# Minibinder mutations at the surface of a VOC domain protein

The binder covers a largely loop-built surface of a VOC domain-containing protein from Actinomycetes, where aromatic and aliphatic side chains lie among polar ones. All structures and outcomes here come from structure prediction, not from binding measurements.

Target: MCEEPRVDLELDGLEVHFDHTAVAAPRIADLLPLYRDLLGGRHLGGGGDNRAAGYRTLQLTYANGNKVELMEPLAGSTFFDSFFELTRGRGGVHHLNFHVNDLDAAVARLTARGYRLHGLNRSDVRWQEVFLHPKEAHGVLIQLAQPGPRDPAEPRPSLEEVLAGRGRNGNGIPSP

Starting 64-residue minibinder: MTERQGKALRKAIETNDKEKLYILNFSLFIFIGDIPSEDDFEDYEELKEYMKEYVDEFFEELAR

Predicted structure:
Amino acid sequence: MCEEPRVDLELDGLEVHFDHTAVAAPRIADLLPLYRDLLGGRHLGGGGDNRAAGYRTLQLTYANGNKVELMEPLAGSTFFDSFFELTRGRGGVHHLNFHVNDLDAAVARLTARGYRLHGLNRSDVRWQEVFLHPKEAHGVLIQLAQPGPRDPAEPRPSLEEVLAGRGRNGNGIPSP
Amino acid sequence: MTERQGKALRKAIETNDKEKLYILNFSLFIFIGDIPSEDDFEDYEELKEYMKEYVDEFFEELAR
Repeated sequence: MCEEPRVDLELDGLEVHFDHTAVAAPRIADLLPLYRDLLGGRHLGGGGDNRAAGYRTLQLTYANGNKVELMEPLAGSTFFDSFFELTRGRGGVHHLNFHVNDLDAAVARLTARGYRLHGLNRSDVRWQEVFLHPKEAHGVLIQLAQPGPRDPAEPRPSLEEVLAGRGRNGNGIPSP
Repeated sequence: MTERQGKALRKAIETNDKEKLYILNFSLFIFIGDIPSEDDFEDYEELKEYMKEYVDEFFEELAR
């Protein structure tokens, strides 16, 4: 298969890649028969709890390198309440995530072209993020994220540790 | 907005929990398209005042 030639960008040095689709549901465990066992997603150490926002995430990587993030609310969390009302309690595709190497440059590029960005959060140097609202992105919530450096000796949680809430607290640990 | 979300908002406002208020505002904003996000306000106090009026109106309608 031929890839479309990359068009040179006005902002040299800004790199953007699609990283994952996020699926939110009441329980990650209910998603695993399909997304892991049948479709072949592999857990490679991505996931954890965002205790401040109130959600748990588990990343699966597929043979072609694509990733799916599976998400569920933590006990007592209202984080997905509006999403679950929209999806009649079943869940669904929550957002698309793109990684950027320079979040400030990405923000500047998008705002120069008339996009509004929301929820800019630099408080976790290991994961900085900003969002495009579905109204501005053709019905899709888009997350732009700049992952920070990680200690390569820091152990990644097993799938069982993530599901038990023993993953690290923070804005999700991405799969390698 | 769910009643659970409204109760959580009210508690965050009463306890002046800035982080929780921002998270609750964001979770509403991304799915209720006519509610402003934090980026539409000058500062935290304006966001808090808006969200207080929003949640008060919600519960007044529930009590009707």

The binder's first helix meets target residues Ser77, Thr78, Asp81 and Ser82. Its second runs from target Ala52 across Phe79 to Phe83, His94, His133 and Leu141, and the following loop reaches target Arg116, His118 and Gly119. All mutations are in the binder, and each design is compared with the parent, the best design so far.

## 1. p.Ser27Ala/p.Ile32Val/p.Ile35Val

This combination is expected to leave binding about as it is. In the second helix, Ala27 rests on target Phe79 as serine does. Position 32 only grazes target Ser82 and loop position 35 has no steady partner, so trimming them changes little. The parent stays.

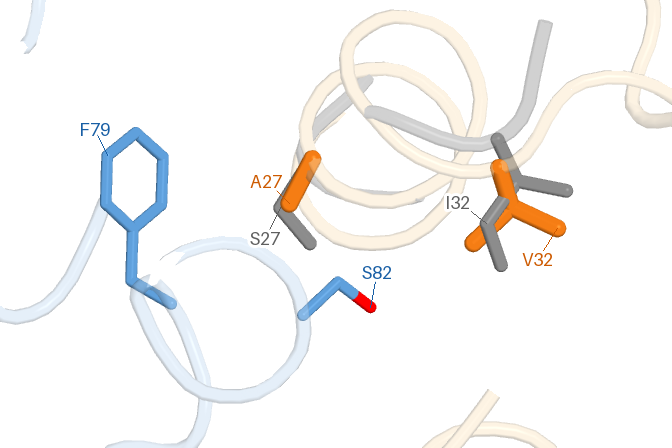
p.Ser27Ala and p.Ile32Val near target Phe79 and Ser82, with old side chains gray, new ones orange and target residues blue. The close-ups each come from a single predicted structure, whose polar contacts are dashed; the text follows the consensus of the predictions, so the two can differ.

## 2. p.Asn25Ser/p.Phe31Trp

Carrying this pair, the binder is predicted to bind better. Trp31, in the second helix, keeps phenylalanine's contacts with target Ser82, Phe83 and His94 and adds Leu86 and Leu141. Position 25 has no steady contact either way, so fuller hydrophobic packing by the larger ring is the likely, though not isolated, cause. This becomes the parent.

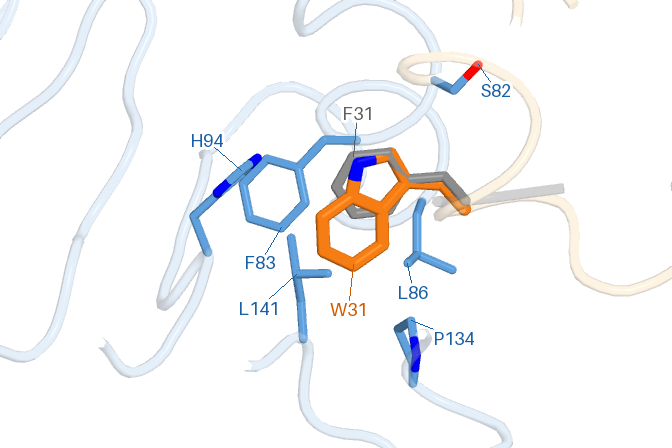
p.Phe31Trp among target Ser82, Phe83, Leu86, His94 and Leu141.

## 3. p.Ser27Asn/p.Trp31Phe

Computed affinity following these mutations turns out far lower. Phe31 gives up target Ser82 and Leu86, while Asn27 sets a polar amide against target Phe79. Either could be costly, and neither is kept.

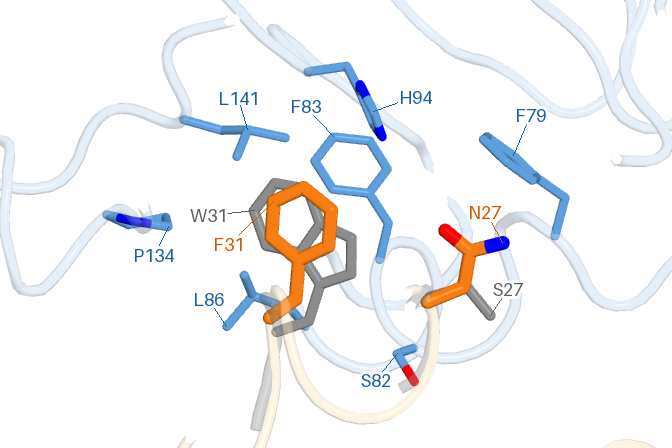
p.Trp31Phe and p.Ser27Asn with target Phe79, Ser82, Phe83 and Leu86.

## 4. p.Asp39Trp/p.Asp40His

Modelled binding strength for this variant seems level with the parent's. Both new loop rings lean on target His118, while the salt bridge from Asp40 to target Arg116 disappears and Trp31 loses target Leu86. Gains may offset losses, and the parent stays.

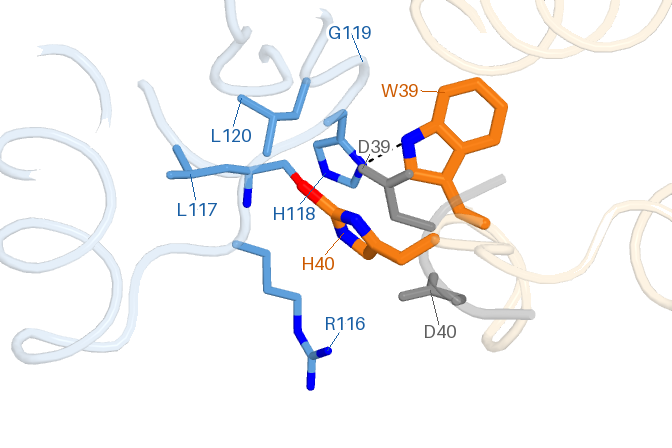
p.Asp40His and p.Asp39Trp beside target Arg116, His118 and Gly119.

## 5. p.Lys20Gln

Against the parent, this mutation is predicted to make a better binder. In the second helix, the parent's Lys20 only brushes target Ala52, whereas Gln20 hydrogen-bonds to its backbone. Lysine makes that bond in some other designs, so the shorter, neutral amide may simply hold it more reliably. Gln20 is carried forward.

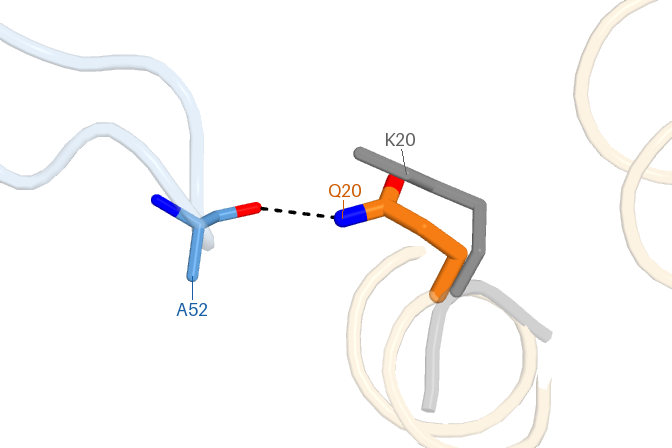
p.Lys20Gln next to target Ala52.

## 6. p.Ile23Asn/p.Ser27Asp/p.Asp39Glu

These mutations are expected to weaken binding greatly. New polar contacts do form: Asn23 with the backbone of target Ala52, Asp27 with target Ser82, and Glu39 with target Arg116 and Leu117. But position 23 loses target Phe79, Gln20 loses its hydrogen bond, and a carboxylate now lies against the Phe79 ring. The new bonds probably cannot repay lost packing and the cost of shedding water. The parent stays.

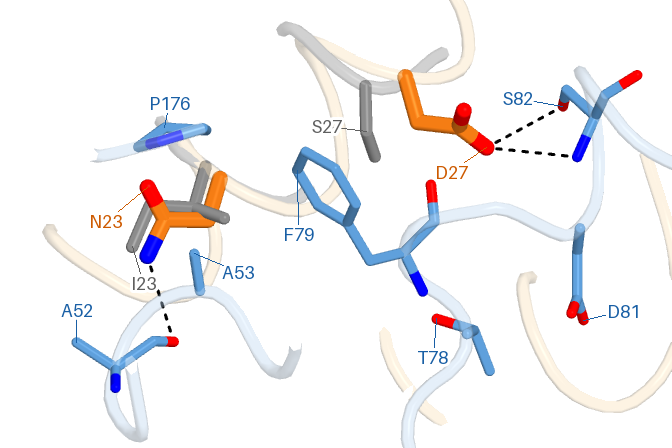
p.Ser27Asp and p.Ile23Asn near target Ala52, Ala53, Phe79 and Ser82.

## 7. p.Ile23Asn

With this mutation alone, the binder is impaired in predicted binding. Ile23 spans target Ala52, Ala53 and Phe79; asparagine keeps Ala53 and bonds to the Ala52 backbone but leaves the ring. Binder Gln20 loses its bond and binder Phe26 also leaves Phe79. The drop is smaller than in design 6, suggesting that the other mutations there add harm. Ile23 stays.

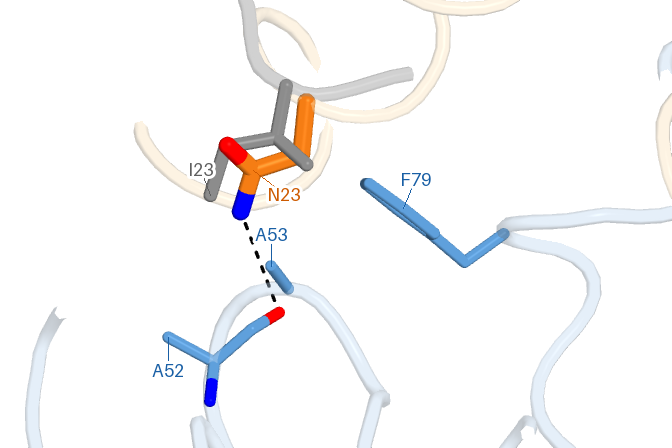
p.Ile23Asn facing target Ala52, Ala53 and Phe79.

## 8. p.Ser27Val

Predicted affinity following this mutation comes out higher. Target Phe79 remains the partner, but now meets a branched hydrocarbon instead of a hydroxyl, plausibly a better match for its ring. Nearby contacts shift too: binder Phe29 regains packing with target His118 and His133, while binder Phe26 leaves Phe79. Val27 joins the parent.

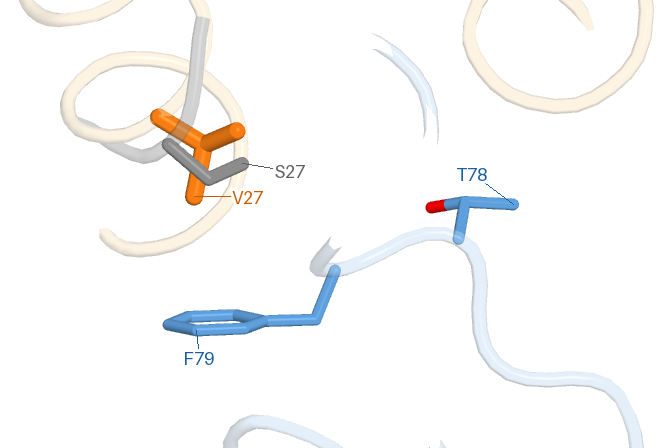
p.Ser27Val beside target Thr78 and Phe79.

## 9. p.Lys18Glu/p.Gly33Asp

Computed binding strength for this variant appears level with the parent's. Position 18 has no steady target contact with either charge. In the loop, Asp33 loses glycine's backbone hydrogen bond to target Lys135 and forms no salt bridge in its place, suggesting that the bond is dispensable. Neither is kept.

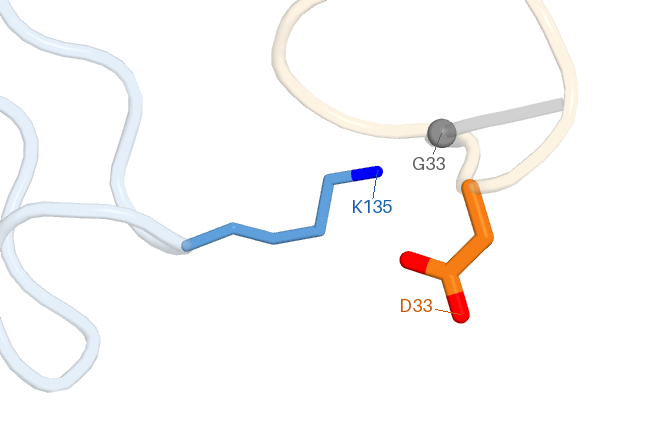
p.Gly33Asp near target Lys135.

## 10. p.Ile32Val/p.Ile35Val/p.Glu38Pro

Relative to the parent, this trio is predicted to give a better binder. Val32 still skims target Ser82, Val35 has no steady contact, and Pro38 loses glutamate's faint touch on target Gly119. However, binder Ser37 now nestles against target His118, and binder Asp39 bonds to the Gly119 backbone. Proline may steady the loop, since the valines also appear in the neutral design 1, but it is never tested alone. All three are carried forward.

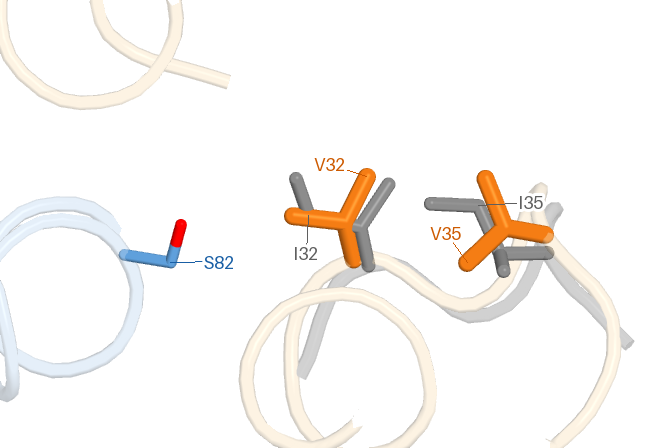
p.Ile32Val and p.Ile35Val with target Ser82.

## 11. p.Ile30Ala

This mutation is expected to weaken binding. Ile30, in the second helix, fits against target His133, Pro134 and Leu141. Alanine scarcely reaches the first two and misses the leucine, probably leaving a gap. Ile30 stays.

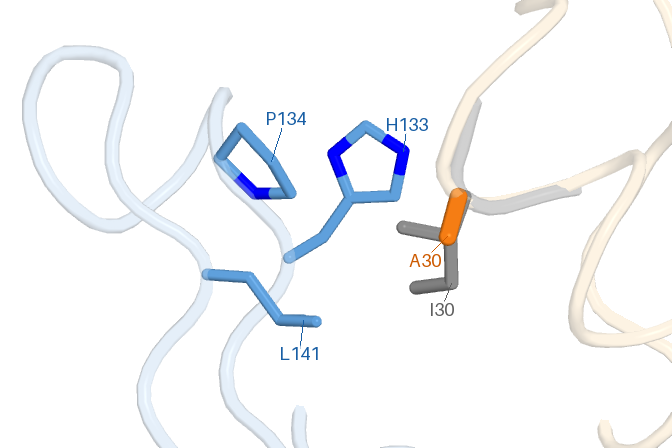
p.Ile30Ala opposite target His133, Pro134 and Leu141.

## 12. p.Ile23Asn/p.Ile30Ala/p.Asp39Glu

Carrying these mutations, the binder is severely impaired in modelled binding. Asn23 has no steady contact, Ala30 again falls short, and Gln20 loses its bond. Glu39 keeps the bond to target Gly119 and adds contact with His118. Each isoleucine replacement is harmful alone, so their costs probably accumulate. The parent stays.

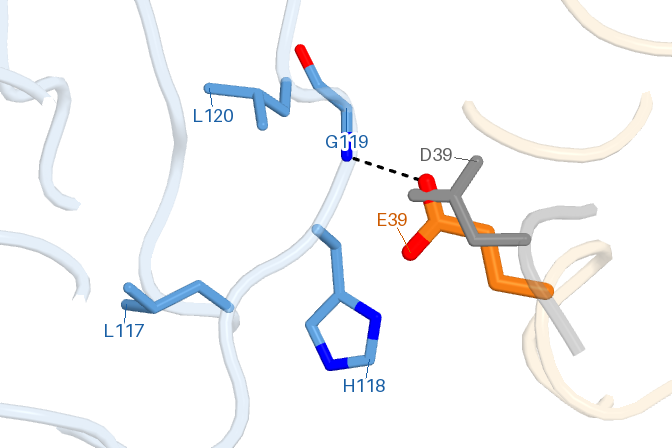
p.Asp39Glu beside target Leu117, His118 and Gly119.

## 13. p.Ile23Glu

Computed affinity following this mutation turns out lower. Glutamate retains target Ala53 but loses Ala52 and Phe79, and Gln20's bond goes again. Charge appears to suit this nonpolar patch no better than an amide, so Ile23 stays.

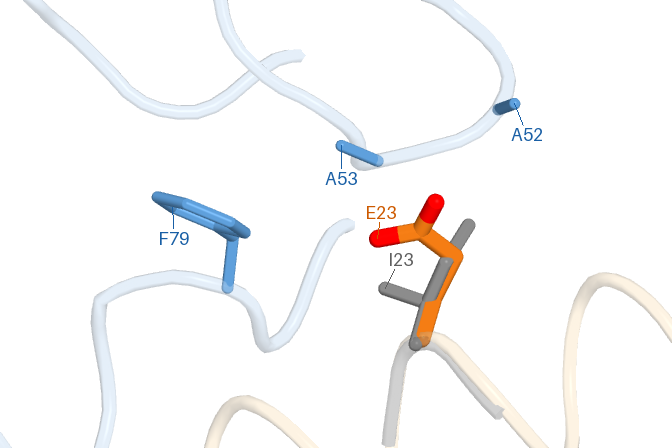
p.Ile23Glu facing target Ala52, Ala53 and Phe79.

## 14. p.Ile30Met

Predicted binding strength for this variant seems level with the parent's. Methionine loses target Pro134 but holds His133 and Leu141. Unlike alanine, it apparently supplies enough hydrophobic bulk. The parent is retained.

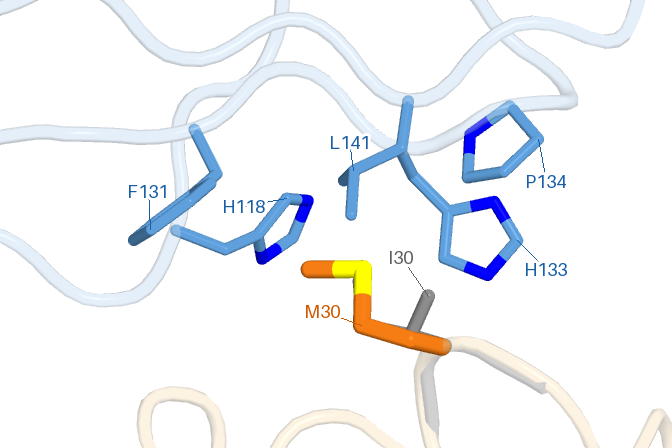
p.Ile30Met with target His133, Pro134 and Leu141.

## 15. p.Gln5His/p.Gln20Asn/p.Asp39His

Against the parent, this set is predicted to make a far poorer binder. In the first helix, His5 loses glutamine's bond to target Ser82 and its close fit with Thr78 and Asp81. The shorter Asn20 no longer bonds to target Ala52, and His39 exchanges the bond to target Gly119 for packing with Gly119 and Pro176. Hydrogen bonds fail all along the interface, but no single mutation can be blamed. None is kept.

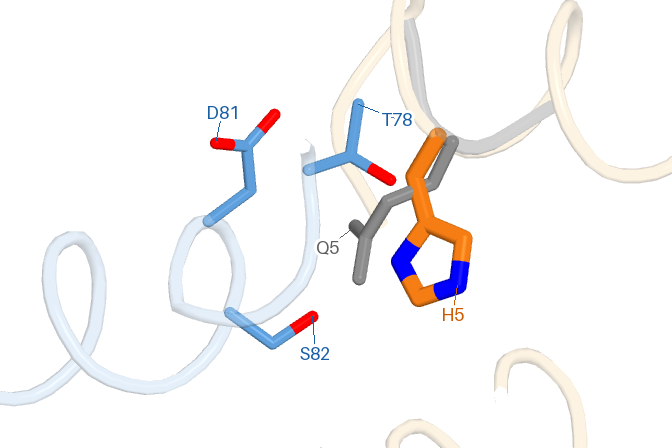
p.Gln5His near target Thr78, Asp81 and Ser82.

## 16. p.Gln5His/p.Val32Arg

This pair is expected to leave binding much as it is. His5 here trades target Asp81 and Ser82 for hydrogen bonds to Thr78, while Arg32 only brushes target Ser82 and Glu85. Histidine can thus be accommodated, hinting that design 15 suffers mainly from its other mutations. The parent stays.

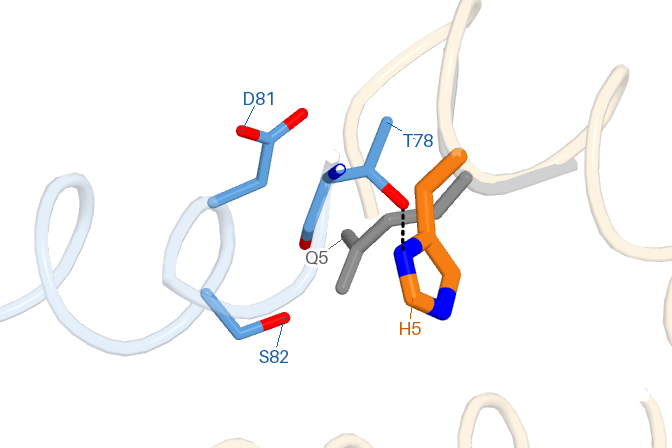
p.Gln5His alongside target Thr78, Asp81 and Ser82.

## 17. p.Glu3Lys

Carrying this charge reversal, the binder is essentially unchanged in predicted binding. Position 3, in the first helix, has no steady target contact before or after. The parent stays.

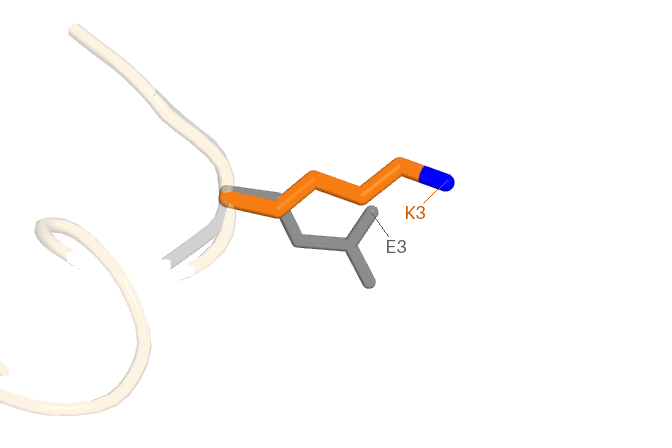
p.Glu3Lys, with no target residue close enough to be drawn.

## The best design and what the target favors

Design 10 is the best overall, with a confidently modelled interface and far better predicted binding than the start. It carries p.Lys20Gln/p.Asn25Ser/p.Ser27Val/p.Phe31Trp/p.Ile32Val/p.Ile35Val/p.Glu38Pro.

Final sequence: MTERQGKALRKAIETNDKEQLYILSFVLFIWVGDVPSPDDFEDYEELKEYMKEYVDEFFEELAR

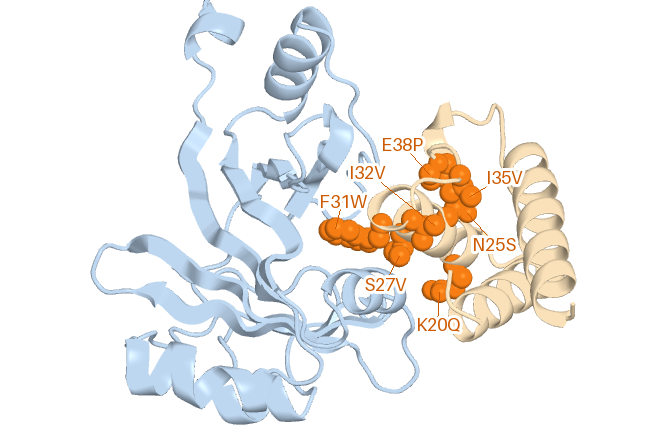
The final complex, with the target pale blue, the binder pale orange and side chains that differ from the start as orange spheres.

The predictions favor a hydrophobic face on the binder's second helix: Ile23 and Val27 against target Phe79, isoleucine or methionine at 30 against His133 and Leu141, and probably tryptophan at 31 reaching Phe83, Leu86 and His94. Binder Phe26 and Phe29 also line this face but are never mutated.

At the edges, they favor binder Gln20 bonding to the backbone of target Ala52, and a loop, possibly steadied by Pro38, that brings Ser37 and Asp39 to target His118 and Gly119. Binder Thr2, Arg4 and Gln5 supply polar contacts around target Asp81. Binder positions 3, 18, 32 and 33 appear tolerant.

The predictions disfavor polar or charged side chains at binder position 23, probably asparagine or aspartate at 27, and a small residue at 30. Hydrogen bonds gained at the expense of hydrophobic packing are not predicted to pay here.